# A nanobody against a Flavobacteriales ribosomal subunit interface protein

The target was the ribosomal subunit interface protein from Flavobacteriales: MNISINAIHFRASSRLISFVKHRVASLKKYNSHMDSVKIFLRLENNHLKKNKISEIHVRLPGKNLIVRKRSETFEKSTSLAKSVLVKILAKSKQKLKSLKKD

The starting nanobody, numbered sequentially along its chain, was: QVQLQESGGGLVQAGGSLRLSCAASGRTDSLLAMGWFRKAPGKEREFVAAIDLRDGTPYYADSVKGRFAFSRDNAKNTVYLQMNSLKPEDTAVYYCVASEVLSSLISDEELADYWGQGTQVTVSS

The two are predicted to dock like this:
Amino acid sequence: MNISINAIHFRASSRLISFVKHRVASLKKYNSHMDSVKIFLRLENNHLKKNKISEIHVRLPGKNLIVRKRSETFEKSTSLAKSVLVKILAKSKQKLKSLKKD
Amino acid sequence: QVQLQESGGGLVQAGGSLRLSCAASGRTDSLLAMGWFRKAPGKEREFVAAIDLRDGTPYYADSVKGRFAFSRDNAKNTVYLQMNSLKPEDTAVYYCVASEVLSSLISDEELADYWGQGTQVTVSS
Repeated sequence: MNISINAIHFRASSRLISFVKHRVASLKKYNSHMDSVKIFLRLENNHLKKNKISEIHVRLPGKNLIVRKRSETFEKSTSLAKSVLVKILAKSKQKLKSLKKD
Repeated sequence: QVQLQESGGGLVQAGGSLRLSCAASGRTDSLLAMGWFRKAPGKEREFVAAIDLRDGTPYYADSVKGRFAFSRDNAKNTVYLQMNSLKPEDTAVYYCVASEVLSSLISDEELADYWGQGTQVTVSS
């Protein structure tokens, strides 16, 4: 599983990169067929507190998923996006089991 | 935490037109897609149309392509489905849907996180 992290128009600290990589690496527990995960970190150019965007692109056999979250920190935005992906990946696993019995 | 409110359903004669509206409220900043599904009696729910909220690209089921047009008002978090050349086969409850996920399989109803209450569209012969 290839993980790439792209900070858009800013320099992300190594601590942030490590956090994001570790958090996203756990997604493989929910789908062993995951090809790649690309994370795009972006500061929204406004005066709001919640201007840290994490957008996660997941490549699976036969489908791609994109989730975007905004929060006060990149760490929280990444955690929120991961939580949505976990929910989706768990549903997909259950659906495949159901179709197999048909 | 997203609420969807549909409006614009009703009774219309075949060949007529209706415009459905769906307003999204709550935490809409994470939405990546909005769309419509419909349920006719005795049939499974089917995909009608969806829009990629990042760039406004619409997608349509083959059965409605060329007759239905999807659009949005960026300022109001509202999407519209213009339904023209309506047929009795279009009779259904139409559900607005929204998702925090964009999938290459845009028509997968399991990826729709939020559902409206539905609005009845009835097309008479």

Every structure and effect described here was predicted by computation and judged at the modelled interface, not measured.

## Round 1: S30N

The swap S30N in the binder's CDR1 left predicted affinity essentially unchanged. Serine had only grazed target R68 and K69, whereas asparagine packed against K69, and a salt bridge appeared elsewhere between binder D108 and target K63. These additions brought no net benefit, and the starting design remained the parent sequence.

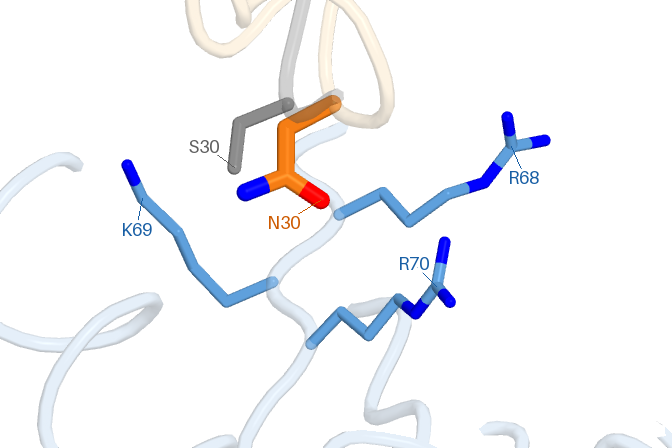
S30N near target R68, K69 and R70, with the old side chain in gray, the new one in orange and target residues in blue. Only one of the repeated predictions is pictured each time, with dashes for its possible hydrogen bonds; the text follows the consensus of the predictions, so the two can differ.

## Round 2: D29E

With D29E, also in CDR1, the design drew level in the prediction. Aspartate had formed a salt bridge with target R70, which the longer glutamate hardly reached. That pairing was apparently dispensable at this stage, at least while the negative charge remained. The parent sequence kept D29.

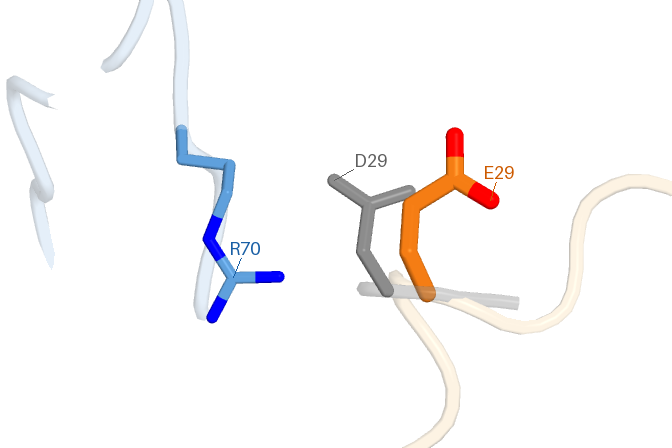
D29E beside target R70.

## Round 3: L32D

Predicted affinity decreased sharply with L32D in CDR1. Leucine had rested on I66, V67 and R68 of a target strand, while the aspartate variant could not be placed with confidence. A short, charged side chain probably could not cover this largely hydrophobic patch, even with an arginine nearby. The swap was discarded.

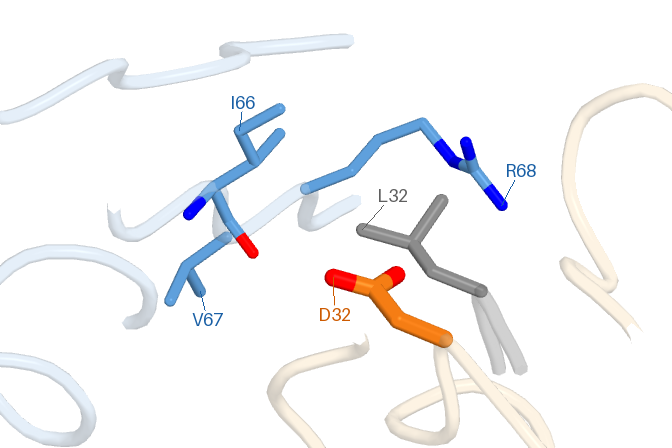
L32D with target I66, V67 and R68.

## Round 4: S103K

The CDR3 swap S103K came out behind in the prediction. Serine had made only glancing contact with target K63, N64 and L65, and the lysine variant had no reliable binding geometry. Added bulk, or a positive charge close to K63, may have been responsible. S103 was retained.

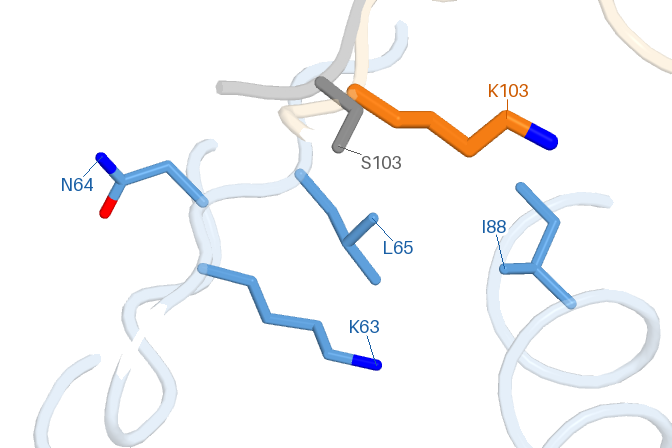
S103K near target K63, N64, L65 and I88.

## Round 5: L111Y

The modelled interface improved greatly with L111Y in CDR3. Leucine had packed against I88 on a target helix. Tyrosine kept that contact, extended it to L65 on the strand and hydrogen-bonded to K63, while binder S104 settled against target N64. A broad ring with a polar tip plausibly suited a hydrophobic surface edged by lysine. This variant became the parent sequence.

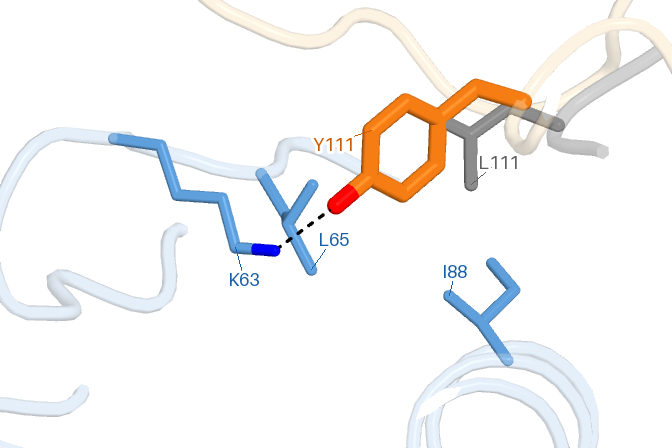
L111Y with target K63, L65 and I88.

## Round 6: L105F

A design carrying L105F in CDR3 was predicted to bind more weakly. Leucine had lain against target K63, and phenylalanine touched both K63 and G62. The wider contact does not account for the loss, although the rigid ring may have fitted less comfortably. Leucine stayed.

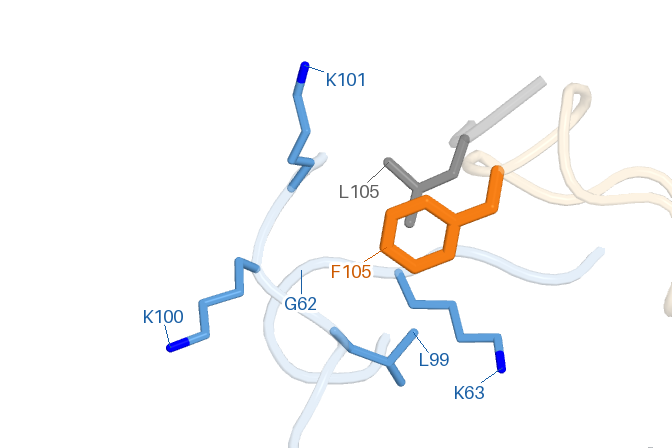
L105F with target G62 and K63, along with L99, K100 and K101.

## Round 7: V101R

Predicted affinity was far lower after V101R in CDR3. Valine had nestled against target L65, V67 and I88, where strand and helix together offered a hydrophobic surface. No dependable pose emerged for the variant, probably because arginine was too long and too costly to strip of water at such a site. The swap was dropped.

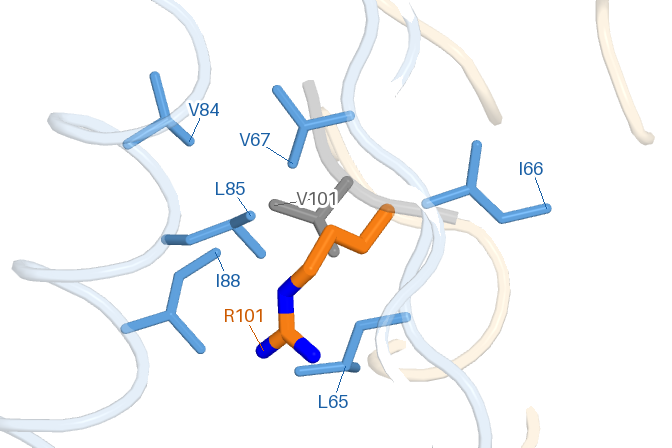
V101R, laid onto the earlier design's pose, among target L65, I66, V67, V84, L85 and I88.

## Round 8: S30T

The CDR1 swap S30T came out ahead in the prediction. Where serine had brushed target R68 and K69, threonine packed against both and against R70. Binder R27 gained a salt bridge with target E44 and a hydrogen bond to the K50 backbone, though it also approached the like-charged R70. In CDR3, V101, S104 and L105 lost their packing on target L65, N64 and K63, respectively.

Since the larger asparagine had made no difference, threonine's branched shape and methyl group probably mattered more than size. T30 joined Y111 in the parent sequence.

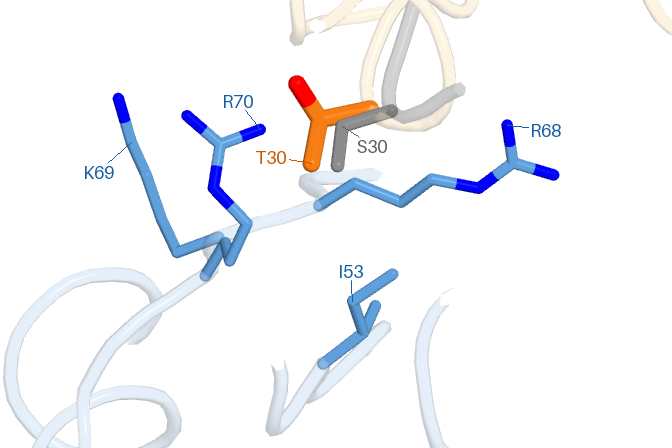
S30T with target I53, R68, K69 and R70, the old binder laid onto the new pose.

## Round 9: R54I

The modelled interface deteriorated severely with R54I in CDR2. Arginine had skimmed target H57, I66 and R68, and isoleucine skimmed only I66. Such faint contacts do not explain so large an effect. The parent sequence kept R54.

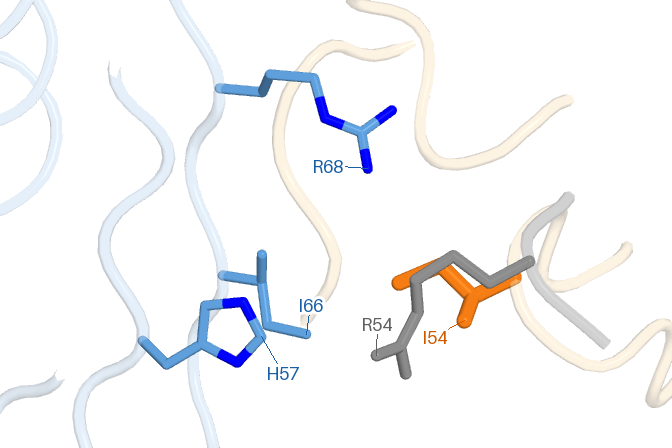
R54I near target H57, I66 and R68.

## Round 10: S104D

Predicted affinity increased with S104D in CDR3. Serine by then lay at the margin of target K63 and N64, whereas aspartate packed against K63 and formed a salt bridge with it. Charge complementarity was the likely source of the gain, consistent with the setback from lysine at neighbouring binder position 103. D104 was carried forward with T30 and Y111.

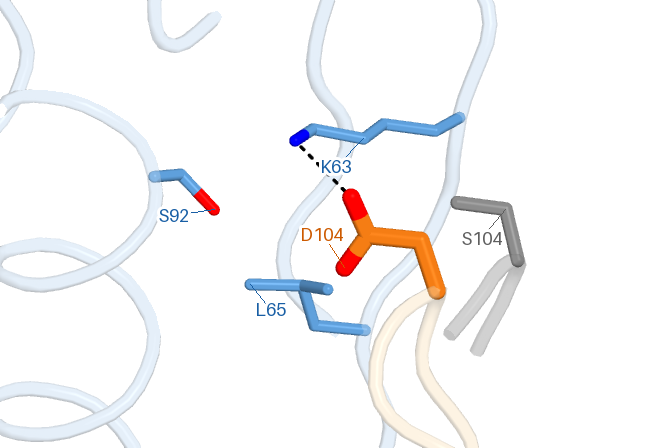
S104D with target K63, L65 and S92.

## Round 11: R27Y

For R27Y in CDR1, predicted affinity was lower. Arginine had formed a salt bridge with target E44, packed on L48 and R70, and hydrogen-bonded to the backbone of K49 and K50, while its own backbone bonded to R70. Tyrosine kept only the packing on R70. Relief from the nearby like charge apparently did not repay the lost hold on the target loop, and R27 remained.

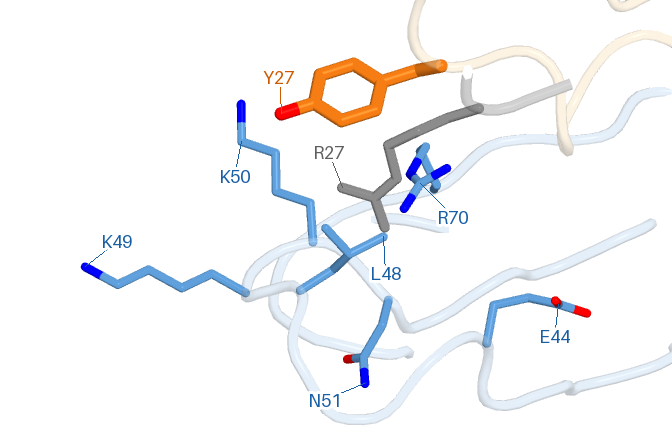
R27Y with target E44, L48, K49, K50, N51 and R70.

## Round 12: D113E

The CDR3 variant D113E was predicted to bind much more weakly. Aspartate had scarcely reached target K69, while glutamate formed a salt bridge with it, and binder D104 gained hydrogen bonds to target N64. However, binder R27 lost its contacts with target E44, L48 and K49. The local gains seem to have been outweighed by disruption in another loop, and the swap was not kept.

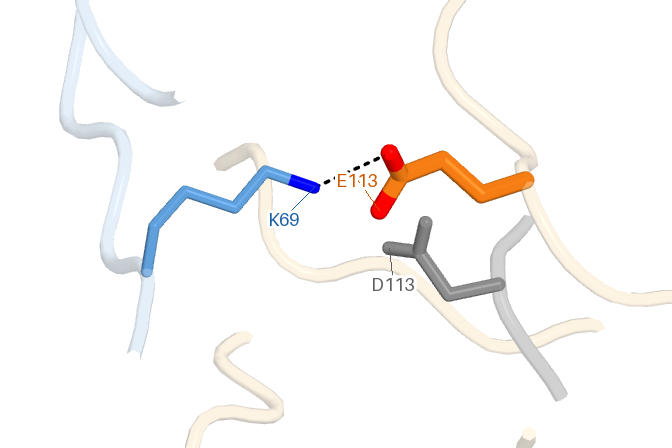
D113E beside target K69.

## Round 13: L31S

L31S in CDR1 came out far behind in the prediction. The leucine had contacted target R68 through a backbone hydrogen bond alone, which serine could in principle also make, yet the variant's placement was uncertain. The contacts offer no direct explanation, though the leucine side chain may have held CDR1 in shape. L31 was preserved.

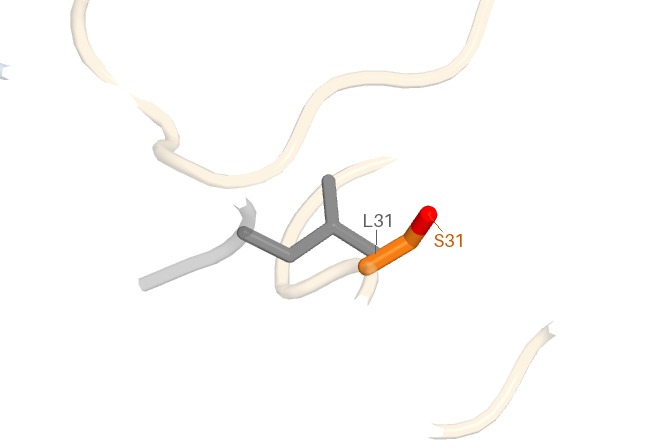
L31S, with no target residue close enough to be drawn.

## Round 14: T30S

Restoring serine in CDR1 with T30S made predicted affinity decrease steeply. Threonine had been packing on target I53, R68 and R70. Serine instead packed on and hydrogen-bonded to K69, and the pose shifted. Binder D104 gained backbone hydrogen bonds with target N64, but R27 lost its bonds to target E44 and K50, and D29 lost its backbone bond to target R68. As in round 8, threonine appeared to seat the whole loop, so it stayed.

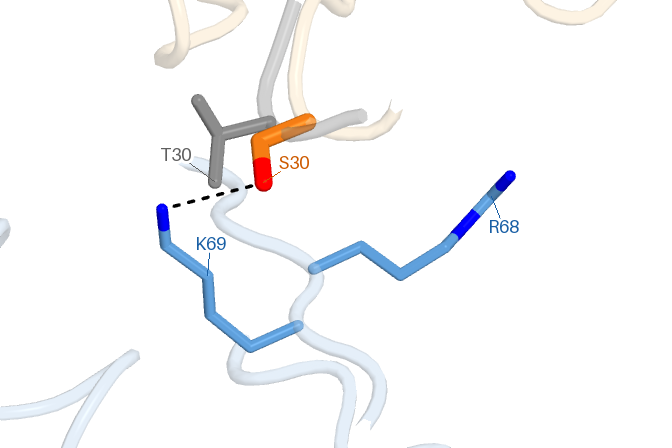
T30S with target R68 and K69, the old binder laid onto the new pose.

## Round 15: E100Y

With E100Y in CDR3, the modelled interface deteriorated badly. Glutamate had paired its backbone with that of target R68 and formed a salt bridge with K69. The tyrosine variant yielded no trustworthy arrangement, perhaps because it removed the countercharge and crowded the backbone pairing. The parent sequence was left unchanged.

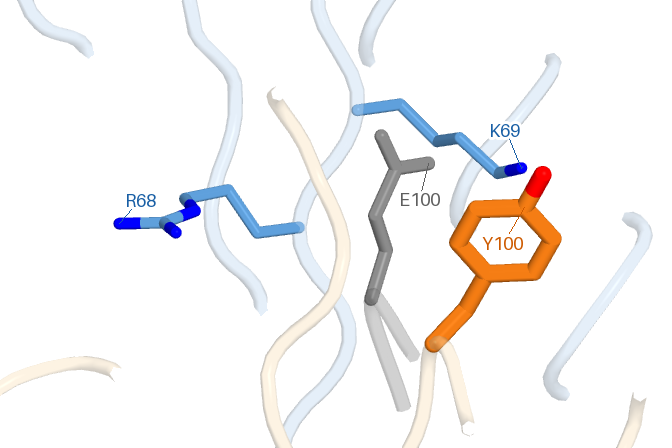
E100Y with target R68 and K69.

## Round 16: L32D

Tried again on the current parent sequence, L32D gave a much lower predicted affinity. Leucine had still covered target I66, V67 and R68, and the aspartate variant again lacked a credible pose. The swaps adopted since round 3 evidently could not compensate, and L32 was kept.

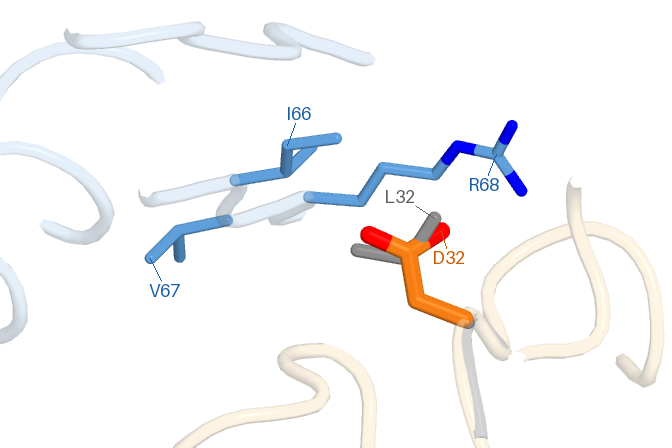
L32D, laid onto the earlier design's pose, with target I66, V67 and R68.

## The resulting design and the target's preferences

The best design combined S30T, S104D and L111Y. Its interface was modelled with confidence, and it was predicted to bind far more tightly than the starting nanobody.

Its sequence was: QVQLQESGGGLVQAGGSLRLSCAASGRTDTLLAMGWFRKAPGKEREFVAAIDLRDGTPYYADSVKGRFAFSRDNAKNTVYLQMNSLKPEDTAVYYCVASEVLSDLISDEEYADYWGQGTQVTVSS

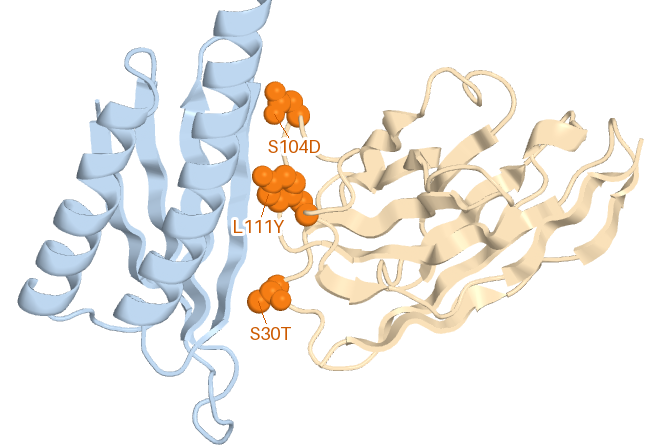
The whole final complex, with the target in pale blue, the binder in pale orange and the side chains that differ from the start as orange spheres.

The predictions favored a binder lying along the target strand from K63 to R70, with backbone hydrogen bonds from L102 to target I66 and from D29, L31 and E100 to target R68. The hydrophobic centre called for nonpolar side chains, with binder L32, V101 and L102 covering target I66 and V67. Tyrosine was preferred to leucine at binder position 111, where it ended up packing on target I88 without its earlier contacts to K63 and L65.

Around that centre, the predictions favored acidic partners for the target's basic residues, notably binder E100 for K69 and D104 for K63. Binder D29, D108 and E110 also paired with target R70, K91 and K87, although those pairings were not shown to be necessary. The target loop around E44 suited arginine at binder position 27, and neighbouring position 30 did best with compact, branched threonine.

The modelled results argued against charge at binder positions 32 and 101, lysine at 103, and aromatic replacements at 27, 100 and 105. They also cautioned against replacing binder L31, R54 or D113 merely because their side chains made little contact with the target.